Side-chain substitutions in a nanobody against an outer membrane beta-barrel protein

The target was an outer membrane protein beta-barrel domain-containing protein from Gammaproteobacteria: MKKLLLISLLSVPAFASSNIANNFSYIGIGFQSAKYSSEALSPYFNDKYSNDKKKTLGGLYIDVNANLVDKVFFDGYADFATRISSDVDTWKAGLGYAFYSTPTLSVPASCGWVNYHAERDSRSYSEGAGYCKVGVKTQIANHWLLDATYQHEFLDESKDTLGIKNVFQFGRVFGLVAGFKYAERIESEITYQLGMQFSFH

The starting binder was a 118-residue nanobody (VHH): QGQLVESGGGLVQPGGSLRLSCADAGDDYALYYMAWYRQAPGKERELVARIGVFGRTYYADFVKGRFTISRDNAKSTLYLQMNSLKPEDTAMYYCARRFALDLDNDYWGQGTRVTVSA

A model of the two together, with the target as the first chain:
């Protein structure tokens, strides 16, 4: 079952009838659930020898993109993951370019700065680094935009992330967001996101 | 379900080298996070090294650059190159795998014995 879900996301039909695939101006907000394998939180909390299994942190995310000029855009993101005694906060800001743009397909890439801040009890951690992200935005149906990304963060212990974001669109402004991210740092991190997105031009 | 088969263990003198192999009969090997564990007599099983789907590696502190984990996705095989072996490396060495979206290992091998003594 679990393996089939990963494989089936690669089988997407193409429909070429909408002009909203090039929307790089929006504000999104929602809830997320982040799951960490046993040692995946150690870079954040210096918690190397924990024998505890998985950790689940709930939280919020904010996703902001703005088209600045032509194919150049601002890429902004933040999330706040928390559990009773542990917090992991992330901020990203960068600039990007849409290397290929049609009414239904775009290949954006962006680079910028990512910053982590984590706290557990009275301990804290902060680290900043560069990041680069590449993706494909495609309008696979009239009201369904798919955004698939790969991101690398140049931290001391680097982090690689694959992301899938679905936007279900209701008119030109409002959309519902369902997202999934798989990341590797020391161990695996899995994030599910549900939220809303408001587009503007 | 797949089965993991370790090989390459044996008796070696201190300072010697061994290369452990772990063959996986599974059909989606590239989607698995792979690891080597060891268990010395009277001790709990401990992680030696692991390698993720993106090829990122992690090594336990006691390895100190002496061991190298690698994987060959075309052959569905995991390797552990062990150099500068010490008597305290004597243990059963186990291969383990975990589907990328799971947080616990799915399968374990039978183990291969490594003995380091003069």
């Amino acid at each position: 079952m679990k393996k089939l879900l990963l494989i089936s996301l690669l089988s997407v039909p193409a429909f070429a009838s909408s002009n909203i695939a090039n929307n790089f101006s929006y504000i999104g907000i929602g809830f997320q659930s982040a799951k960490y394998s046993s040692e995946a939180l150690s870079p954040y909390f210096n918690d190397k020898y924990s024998n505890d299994k998985k950790k689940t942190l709930g939280g919020l995310y904010i996703d902001v993109n703005a088209n600045l000029v032509d194919k150049v855009f601002f890429d902004g993101y933040a999330d706040f993951a928390t559990r009773i005694s542990s917090d992991v906060d992330t901020w990203k800001a960068g600039l990007g370019y849409a290397f290929y743009s049609t009414p239904t397909l775009s290949v954006p890439a962006s680079c910028g700065w990512v910053n982590y801040h984590a706290e557990r009890d009275s301990r804290s951690y902060s680290e900043g680094a560069g990041y680069c992200k590449v993706g494909v935005k495609t309008q696979i149906a009239n009201h369904w935009l798919l955004d698939a990304t790969y991101q690398h963060e140049f931290l001391d212990e680097s982090k690689d992330t694959l992301g899938i974001k679905n936007v279900f669109q209701f008119g030109r402004v409002f959309g519902l967001v369902a997202g999934f991210k798989y990341a590797e740092r020391i161990e695996s991190e899995i994030t599910y996101q549900l939220g809303m997105q408001f587009s503007f031009h | 379900q797949g089965q993991l088969v370790e090989s390459g263990g044996g008796l070696v003198q201190p300072g010697g080298s061994l290369r452990l192999s772990c063959a996986d009969a599974g059909d989606d090997y590239a989607l698995y996070y792979m690891a080597w564990y060891r268990q010395a007599p009277g001790k709990e099983r401990e992680l030696v090294a692991r390698i993720g789907v993106f090829g990122r590696t992690y090594y336990a502190d006691f390895v100190k650059g002496r061991f190298t984990i690698s994987r060959d996705n075309a052959k569905s095989t995991l390797y552990l190159q062990m150099n500068s072996l010490k008597p305290e490396d004597t243990a059963m060495y186990y291969c383990a795998r975990r589907f990328a979206l799971d947080l616990d290992n799915d399968y374990w091998g039978q183990g291969t014995r490594v003995t380091v003594s003069a």

Residues are numbered sequentially along each chain, not by an antibody scheme. All structures and changes in binding came from computation, not experiment.

The site spanned several target strands and adjoining loops, mixing acidic residues (Asp160, Glu184, Glu187) with nonpolar and aromatic ones (Leu162, Tyr182, Ile186, Ile190). In the starting design, the binder's CDR2 loop hydrogen-bonded through the backbone at Val53 and Phe54 to target Glu184, while binder Arg50 and Arg98 formed salt bridges with target Glu187. The CDR3 loop also reached a patch around target Lys35, Ser37 and Ile190. Each variant below was made from, and compared with, the best design so far, called the parent.

Variant 1. R98I, in CDR3, was predicted to bind more weakly. Arg98 had formed a salt bridge with target Glu187 and a hydrogen bond with target Ser188. Isoleucine can make neither, which probably explained the loss, although the variant could not be placed reliably on the target. Arg98 was kept.

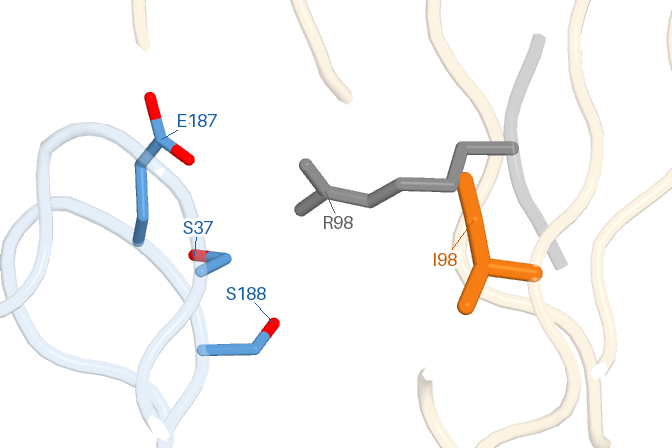
R98I beside target Ser37, Glu187 and Ser188, with the old side chain in gray, the new one in orange and target residues in blue. These views use one predicted model apiece and draw its polar contacts as dashes; a bond that most other predictions lack is treated as absent in the text.

Variant 2. R56T, in CDR2, left predicted binding about the same. Arg56 had hydrogen-bonded to the target backbone at Ser158 and Arg185 and rested against Ser158 and Glu184. The shorter threonine bonded to target Asp160 instead, and binder Lys64 gained a salt bridge with target Glu157. This looked like an even exchange of polar contacts, and the starting design remained the parent.

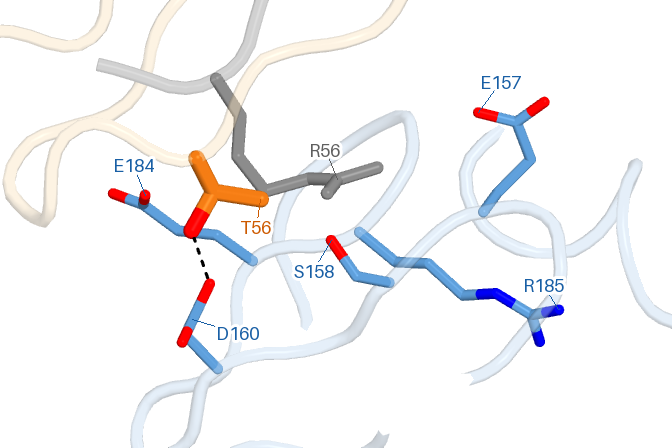
R56T with target Glu157, Ser158, Asp160, Glu184 and Arg185.

Variant 3. With F54L in CDR2, the nanobody was predicted to bind more tightly. Leucine gave up the phenylalanine's contact with target Tyr150 but still lay against Asp160, Leu162, Tyr182 and Glu184, and the backbone hydrogen bond survived. Binder Asp104 also gained a hydrogen bond to the backbone of target Ser38. A smaller, more flexible hydrophobic group may have fitted this surface more comfortably than a ring. This variant became the parent.

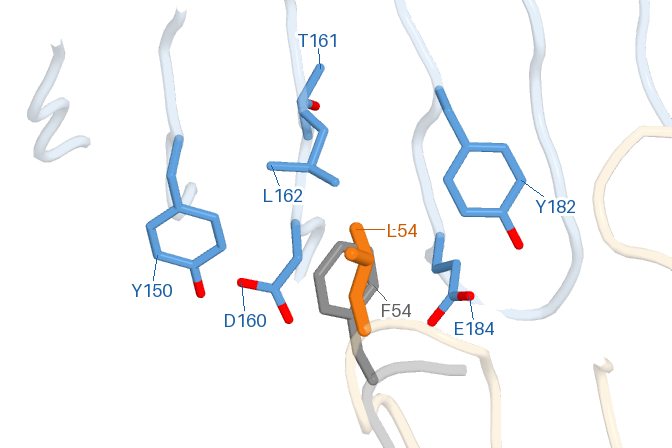
F54L among target Tyr150, Asp160, Leu162, Tyr182 and Glu184.

Variant 4. R56K made no appreciable difference to predicted binding. In the new parent, Arg56 formed a salt bridge with target Asp160. Lysine paired with target Glu157 instead and hydrogen-bonded to Ser158. With several acidic partners within reach, the positive charge apparently moved between them at little cost or benefit. The parent was retained.

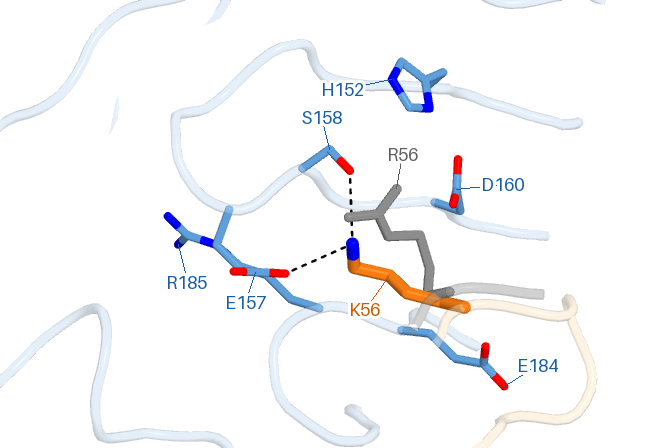
R56K near target Glu157, Ser158, Asp160, Glu184 and Arg185.

Variant 5. R56S was predicted to bind about as well as the parent. Serine replaced the arginine's packing and its salt bridge to target Asp160 with a hydrogen bond to target Glu184. Some contacts elsewhere also lapsed, including that of binder Leu101 with target Ile190. The result suggested that position 56 did not need a positive charge, but serine was not adopted.

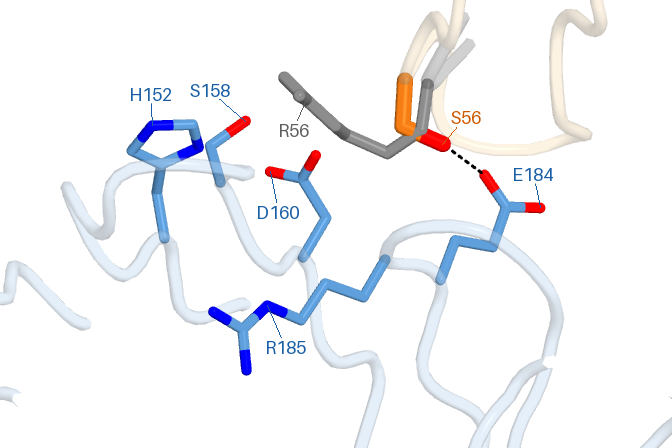
R56S alongside target Ser158, Asp160, Glu184 and Arg185.

Variant 6. The CDR3 substitution L103Y was predicted to destabilize the complex. Leu103 had nestled against target Lys35, Ser37 and Ile190. Tyrosine added target Tyr36 but lost Ile190, and binder Asp104 lost its hydrogen bond to the backbone of target Ser38. The larger ring may have been unable to occupy the leucine's place without disturbing the loop. Leu103 stayed.

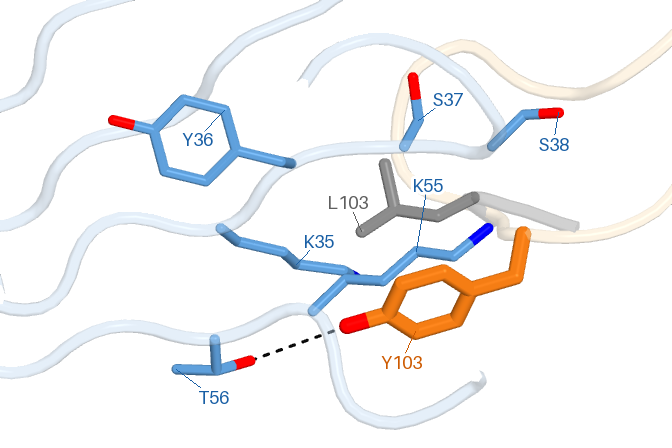
L103Y near target Lys35, Tyr36, Ser37 and Ser38, with the parent binder laid onto the variant's pose.

Variant 7. R56T, now in the parent carrying Leu54, was predicted to stabilize the complex. In place of the arginine's salt bridge, threonine hydrogen-bonded to target Asp160 and Glu184 and packed against Glu184. Binder Tyr58 gained contact with target Glu157, while binder Arg50 lost its salt bridge to target Glu39. Threonine's methyl group may have supplied packing and oriented the hydroxyl in a way serine could not. The same substitution had been neutral beside Phe54, so its value depended on its background. It was carried forward.

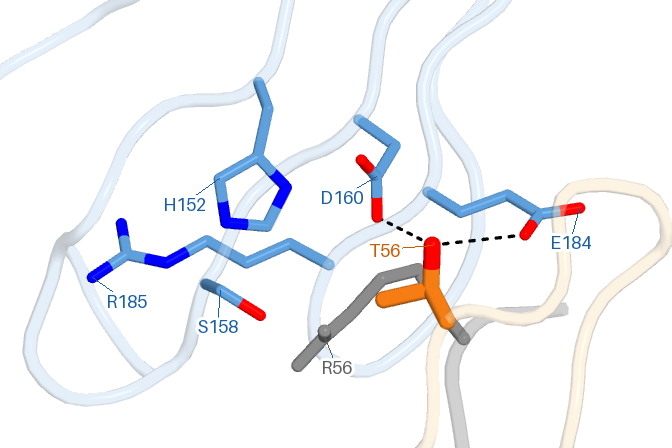
R56T with target His152, Ser158, Asp160, Glu184 and Arg185.

Variant 8. Y29F, in CDR1, was neutral for predicted binding. Neither tyrosine nor phenylalanine made lasting contact with the target, so removing the hydroxyl presumably took nothing from the interface. A new contact between binder Leu103 and target Ser188 brought no evident benefit, and the parent stood.

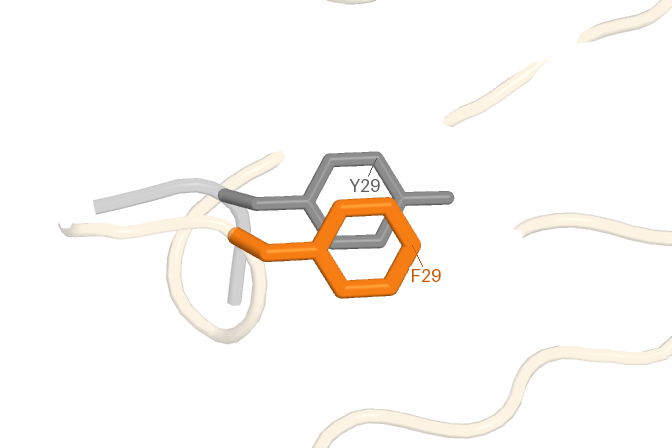
Y29F, with no target residue close enough to be drawn.

Variant 9. L54R was predicted to bind far more weakly. Leu54 had been packed against target Asp160, Thr161, Leu162, Tyr182 and Glu184, and no dependable bound arrangement emerged for the arginine variant. Nearby acids can make a positive charge look attractive, but a long, charged side chain probably suited the nonpolar surfaces of target Leu162 and Tyr182 poorly. Leucine was retained.

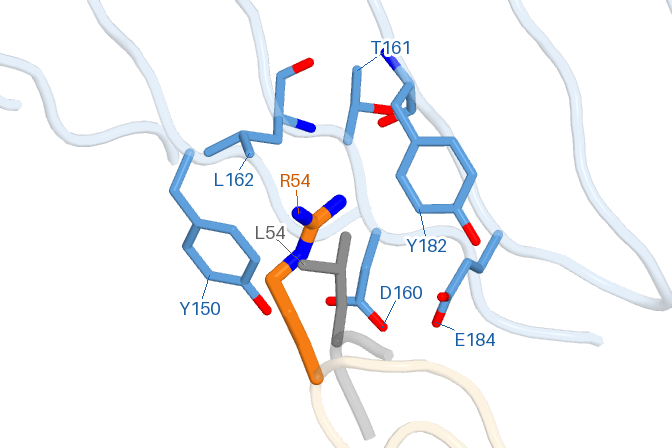
L54R laid onto the parent's pose, among target Asp160, Thr161, Leu162, Tyr182 and Glu184.

Variant 10. D106Y, in CDR3, gave a nanobody predicted to bind more tightly. Asp106 had no consistent target partner, whereas tyrosine hydrogen-bonded to target Glu187. Binder Arg50 regained its salt bridge with target Glu39, and binder Asp104 settled against target Ser37 and Ser38. The longer reach likely helped, as may the removal of a negative charge near an acidic surface. This variant became the parent.

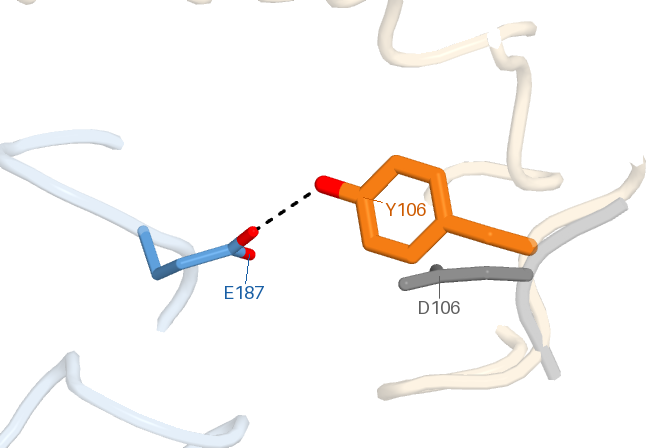
D106Y beside target Glu187.

Variant 11. G52F, in CDR2, was predicted to destabilize the complex severely. Gly52 had only grazed target Glu184, while phenylalanine pressed against Glu184 and Glu187. Its neighbors gained some contacts and lost others: binder Tyr33 stopped packing against target Glu184, and binder Leu54 came away from target Asp160. The contacts alone did not explain so large a loss, but a bulky ring may have crowded the loop and screened the target's carboxylates from water. Glycine was kept.

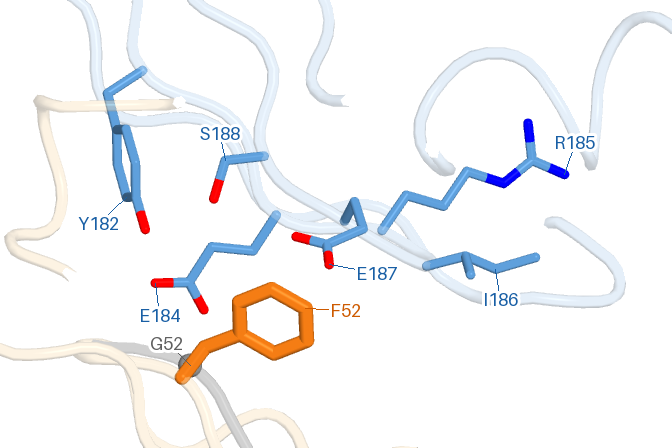
G52F with target Tyr182, Glu184, Ile186 and Glu187.

Variant 12. After Y33W, in CDR1, predicted binding was essentially unchanged. Tyr33 had lain against target Glu184 and Glu187 and hydrogen-bonded to the backbone of Ile186. Tryptophan kept that packing and bonded instead to target Tyr182 and Ser188. Losses elsewhere, including the salt bridge from binder Lys64 to target Glu157, may have offset any gain. The parent did not change.

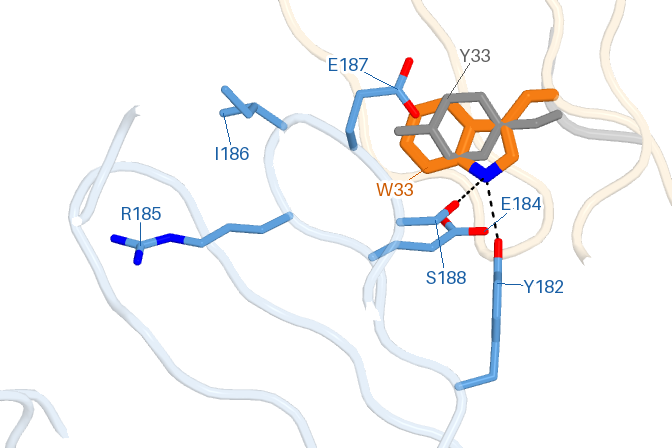
Y33W near target Tyr182, Glu184, Ile186, Glu187 and Ser188.

Variant 13. The L103I variant was predicted to bind more weakly. Isoleucine still touched target Lys35, Ser37 and Ile190, but not Tyr36, which leucine reached in this parent. Next door, binder Asp104 lost its packing against target Ser37 and its hydrogen bond to the Ser38 backbone. Since leucine and isoleucine are isomers, the likely cause was shape, with isoleucine branching closer to the main chain. The substitution was dropped.

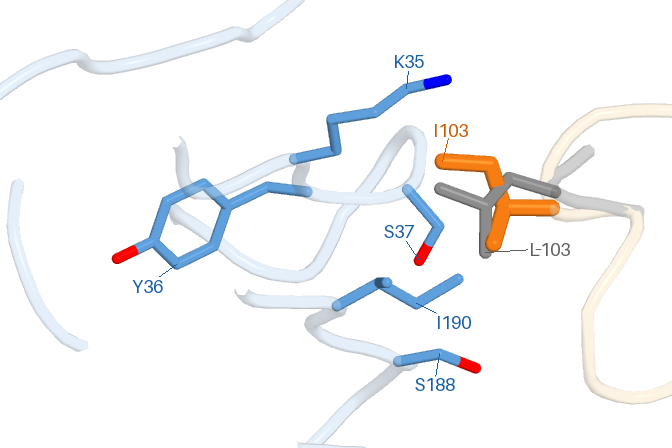
L103I among target Lys35, Tyr36, Ser37, Ser188 and Ile190.

Variant 14. T56Y was predicted to destabilize the complex greatly. Thr56 had hydrogen-bonded to target Asp160 and Glu184 and packed against Glu184 and Arg185. The tyrosine variant's position on the target was too uncertain to assign contacts. Because long but flexible arginine and lysine had been tolerated here, the rigid bulk of the ring was a plausible culprit. Threonine remained.

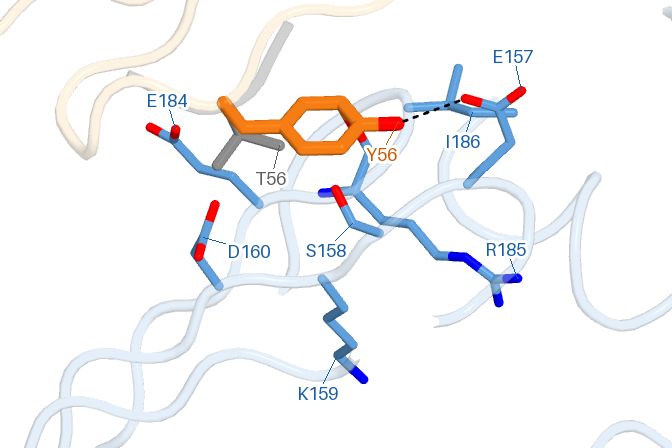
T56Y near target Glu157, Ser158, Asp160, Glu184 and Arg185.

Variant 15. Y33H was predicted to bind much like the parent. Histidine gave up the tyrosine's packing and hydrogen bond and merely brushed target Tyr182, Glu184, Glu187 and Ser188. Binder Val53 gained contact with target Tyr182, while binder Asp104 lost packing against target Ser37 and Ser38. The tyrosine's contacts thus seemed to be worth little on balance. Histidine was not carried forward.

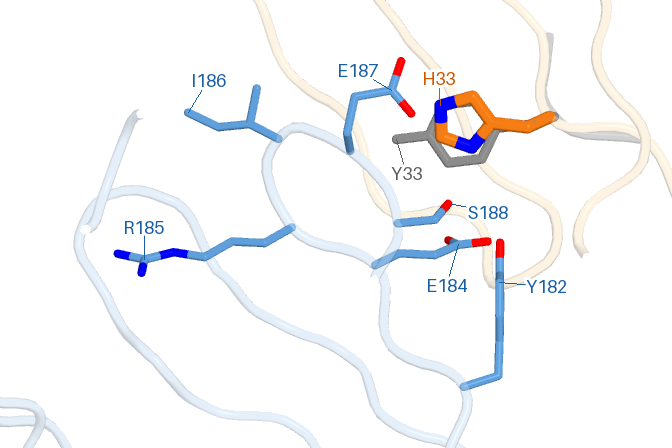
Y33H alongside target Tyr182, Glu184, Glu187 and Ser188.

Variant 16. Y33V was predicted to stabilize the complex. Valine lost the tyrosine's contacts and only skimmed target Tyr182, Glu184 and Ser188. The gains lay elsewhere: binder Arg50 hydrogen-bonded to the backbone of target Ile186, and binder Val53 and Leu103 met target Tyr182 and Ser188, respectively. A compact side chain may have let the surrounding loops seat better than any of the rings tried here had allowed. This variant became the parent.

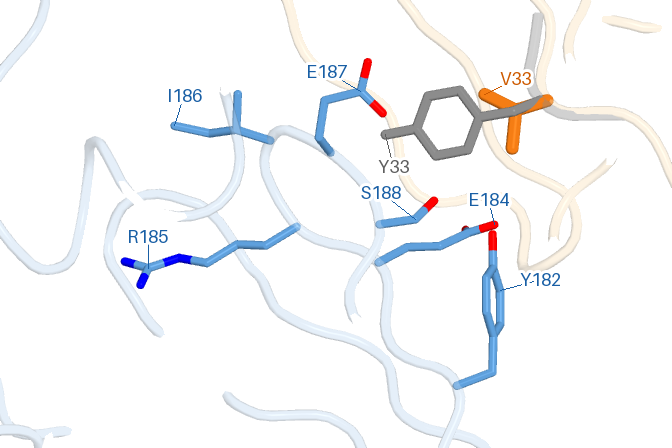
Y33V with target Tyr182, Glu184, Ile186, Glu187 and Ser188.

Variant 17. With L103R, the nanobody was predicted to bind more weakly. Leu103 had fitted against target Lys35, Tyr36, Ser37, Ser188 and Ile190, of which arginine retained only Lys35. Lost nonpolar packing, perhaps compounded by a positive charge beside that lysine, was the likely reason. Leucine was kept.

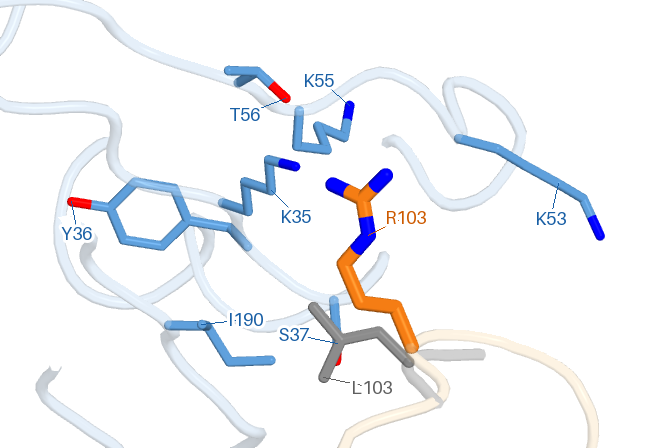
L103R near target Lys35, Tyr36, Ser37, Lys53 and Ile190.

The best design overall was variant 16, which carried Y33V+F54L+R56T+D106Y. Its interface was modelled with confidence, and it was predicted to bind far more tightly than the starting nanobody.

Its sequence was: QGQLVESGGGLVQPGGSLRLSCADAGDDYALYVMAWYRQAPGKERELVARIGVLGTTYYADFVKGRFTISRDNAKSTLYLQMNSLKPEDTAMYYCARRFALDLDNYYWGQGTRVTVSA

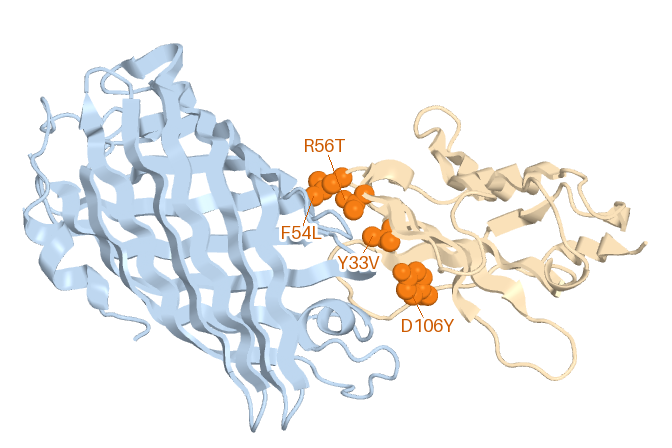
The whole final complex, with the target in pale blue, the binder in pale orange and the side chains that differ from the start as orange spheres.

Taken together, the predictions favored a binder that met the target's acidic residues with well-placed polar groups and its nonpolar patches with leucines. Target Glu187 was held by salt bridges from binder Arg50 and Arg98 and a hydrogen bond from Tyr106, although Arg50 itself was never varied. In CDR2, backbone hydrogen bonds at positions 53 and 54 engaged target Glu184, with leucine preferred at 54 against target Leu162 and Tyr182. Once that leucine was present, threonine was the best choice tried at 56, bonding to target Asp160 and Glu184. In CDR3, leucine at 103 suited the patch around target Lys35 and Ile190 better than even its isomer.

The predictions also favored small side chains at the binder positions facing target residues 182 to 188 from beside these contacts, namely glycine at 52 and valine at 33. The changes to avoid were a bulky ring at 52 or 56, arginine at 54, a nonpolar replacement for Arg98, and tyrosine, isoleucine or arginine at 103. A side chain that touched more of the target did not necessarily improve predicted binding, and how well it let its neighbors fit appeared to matter too.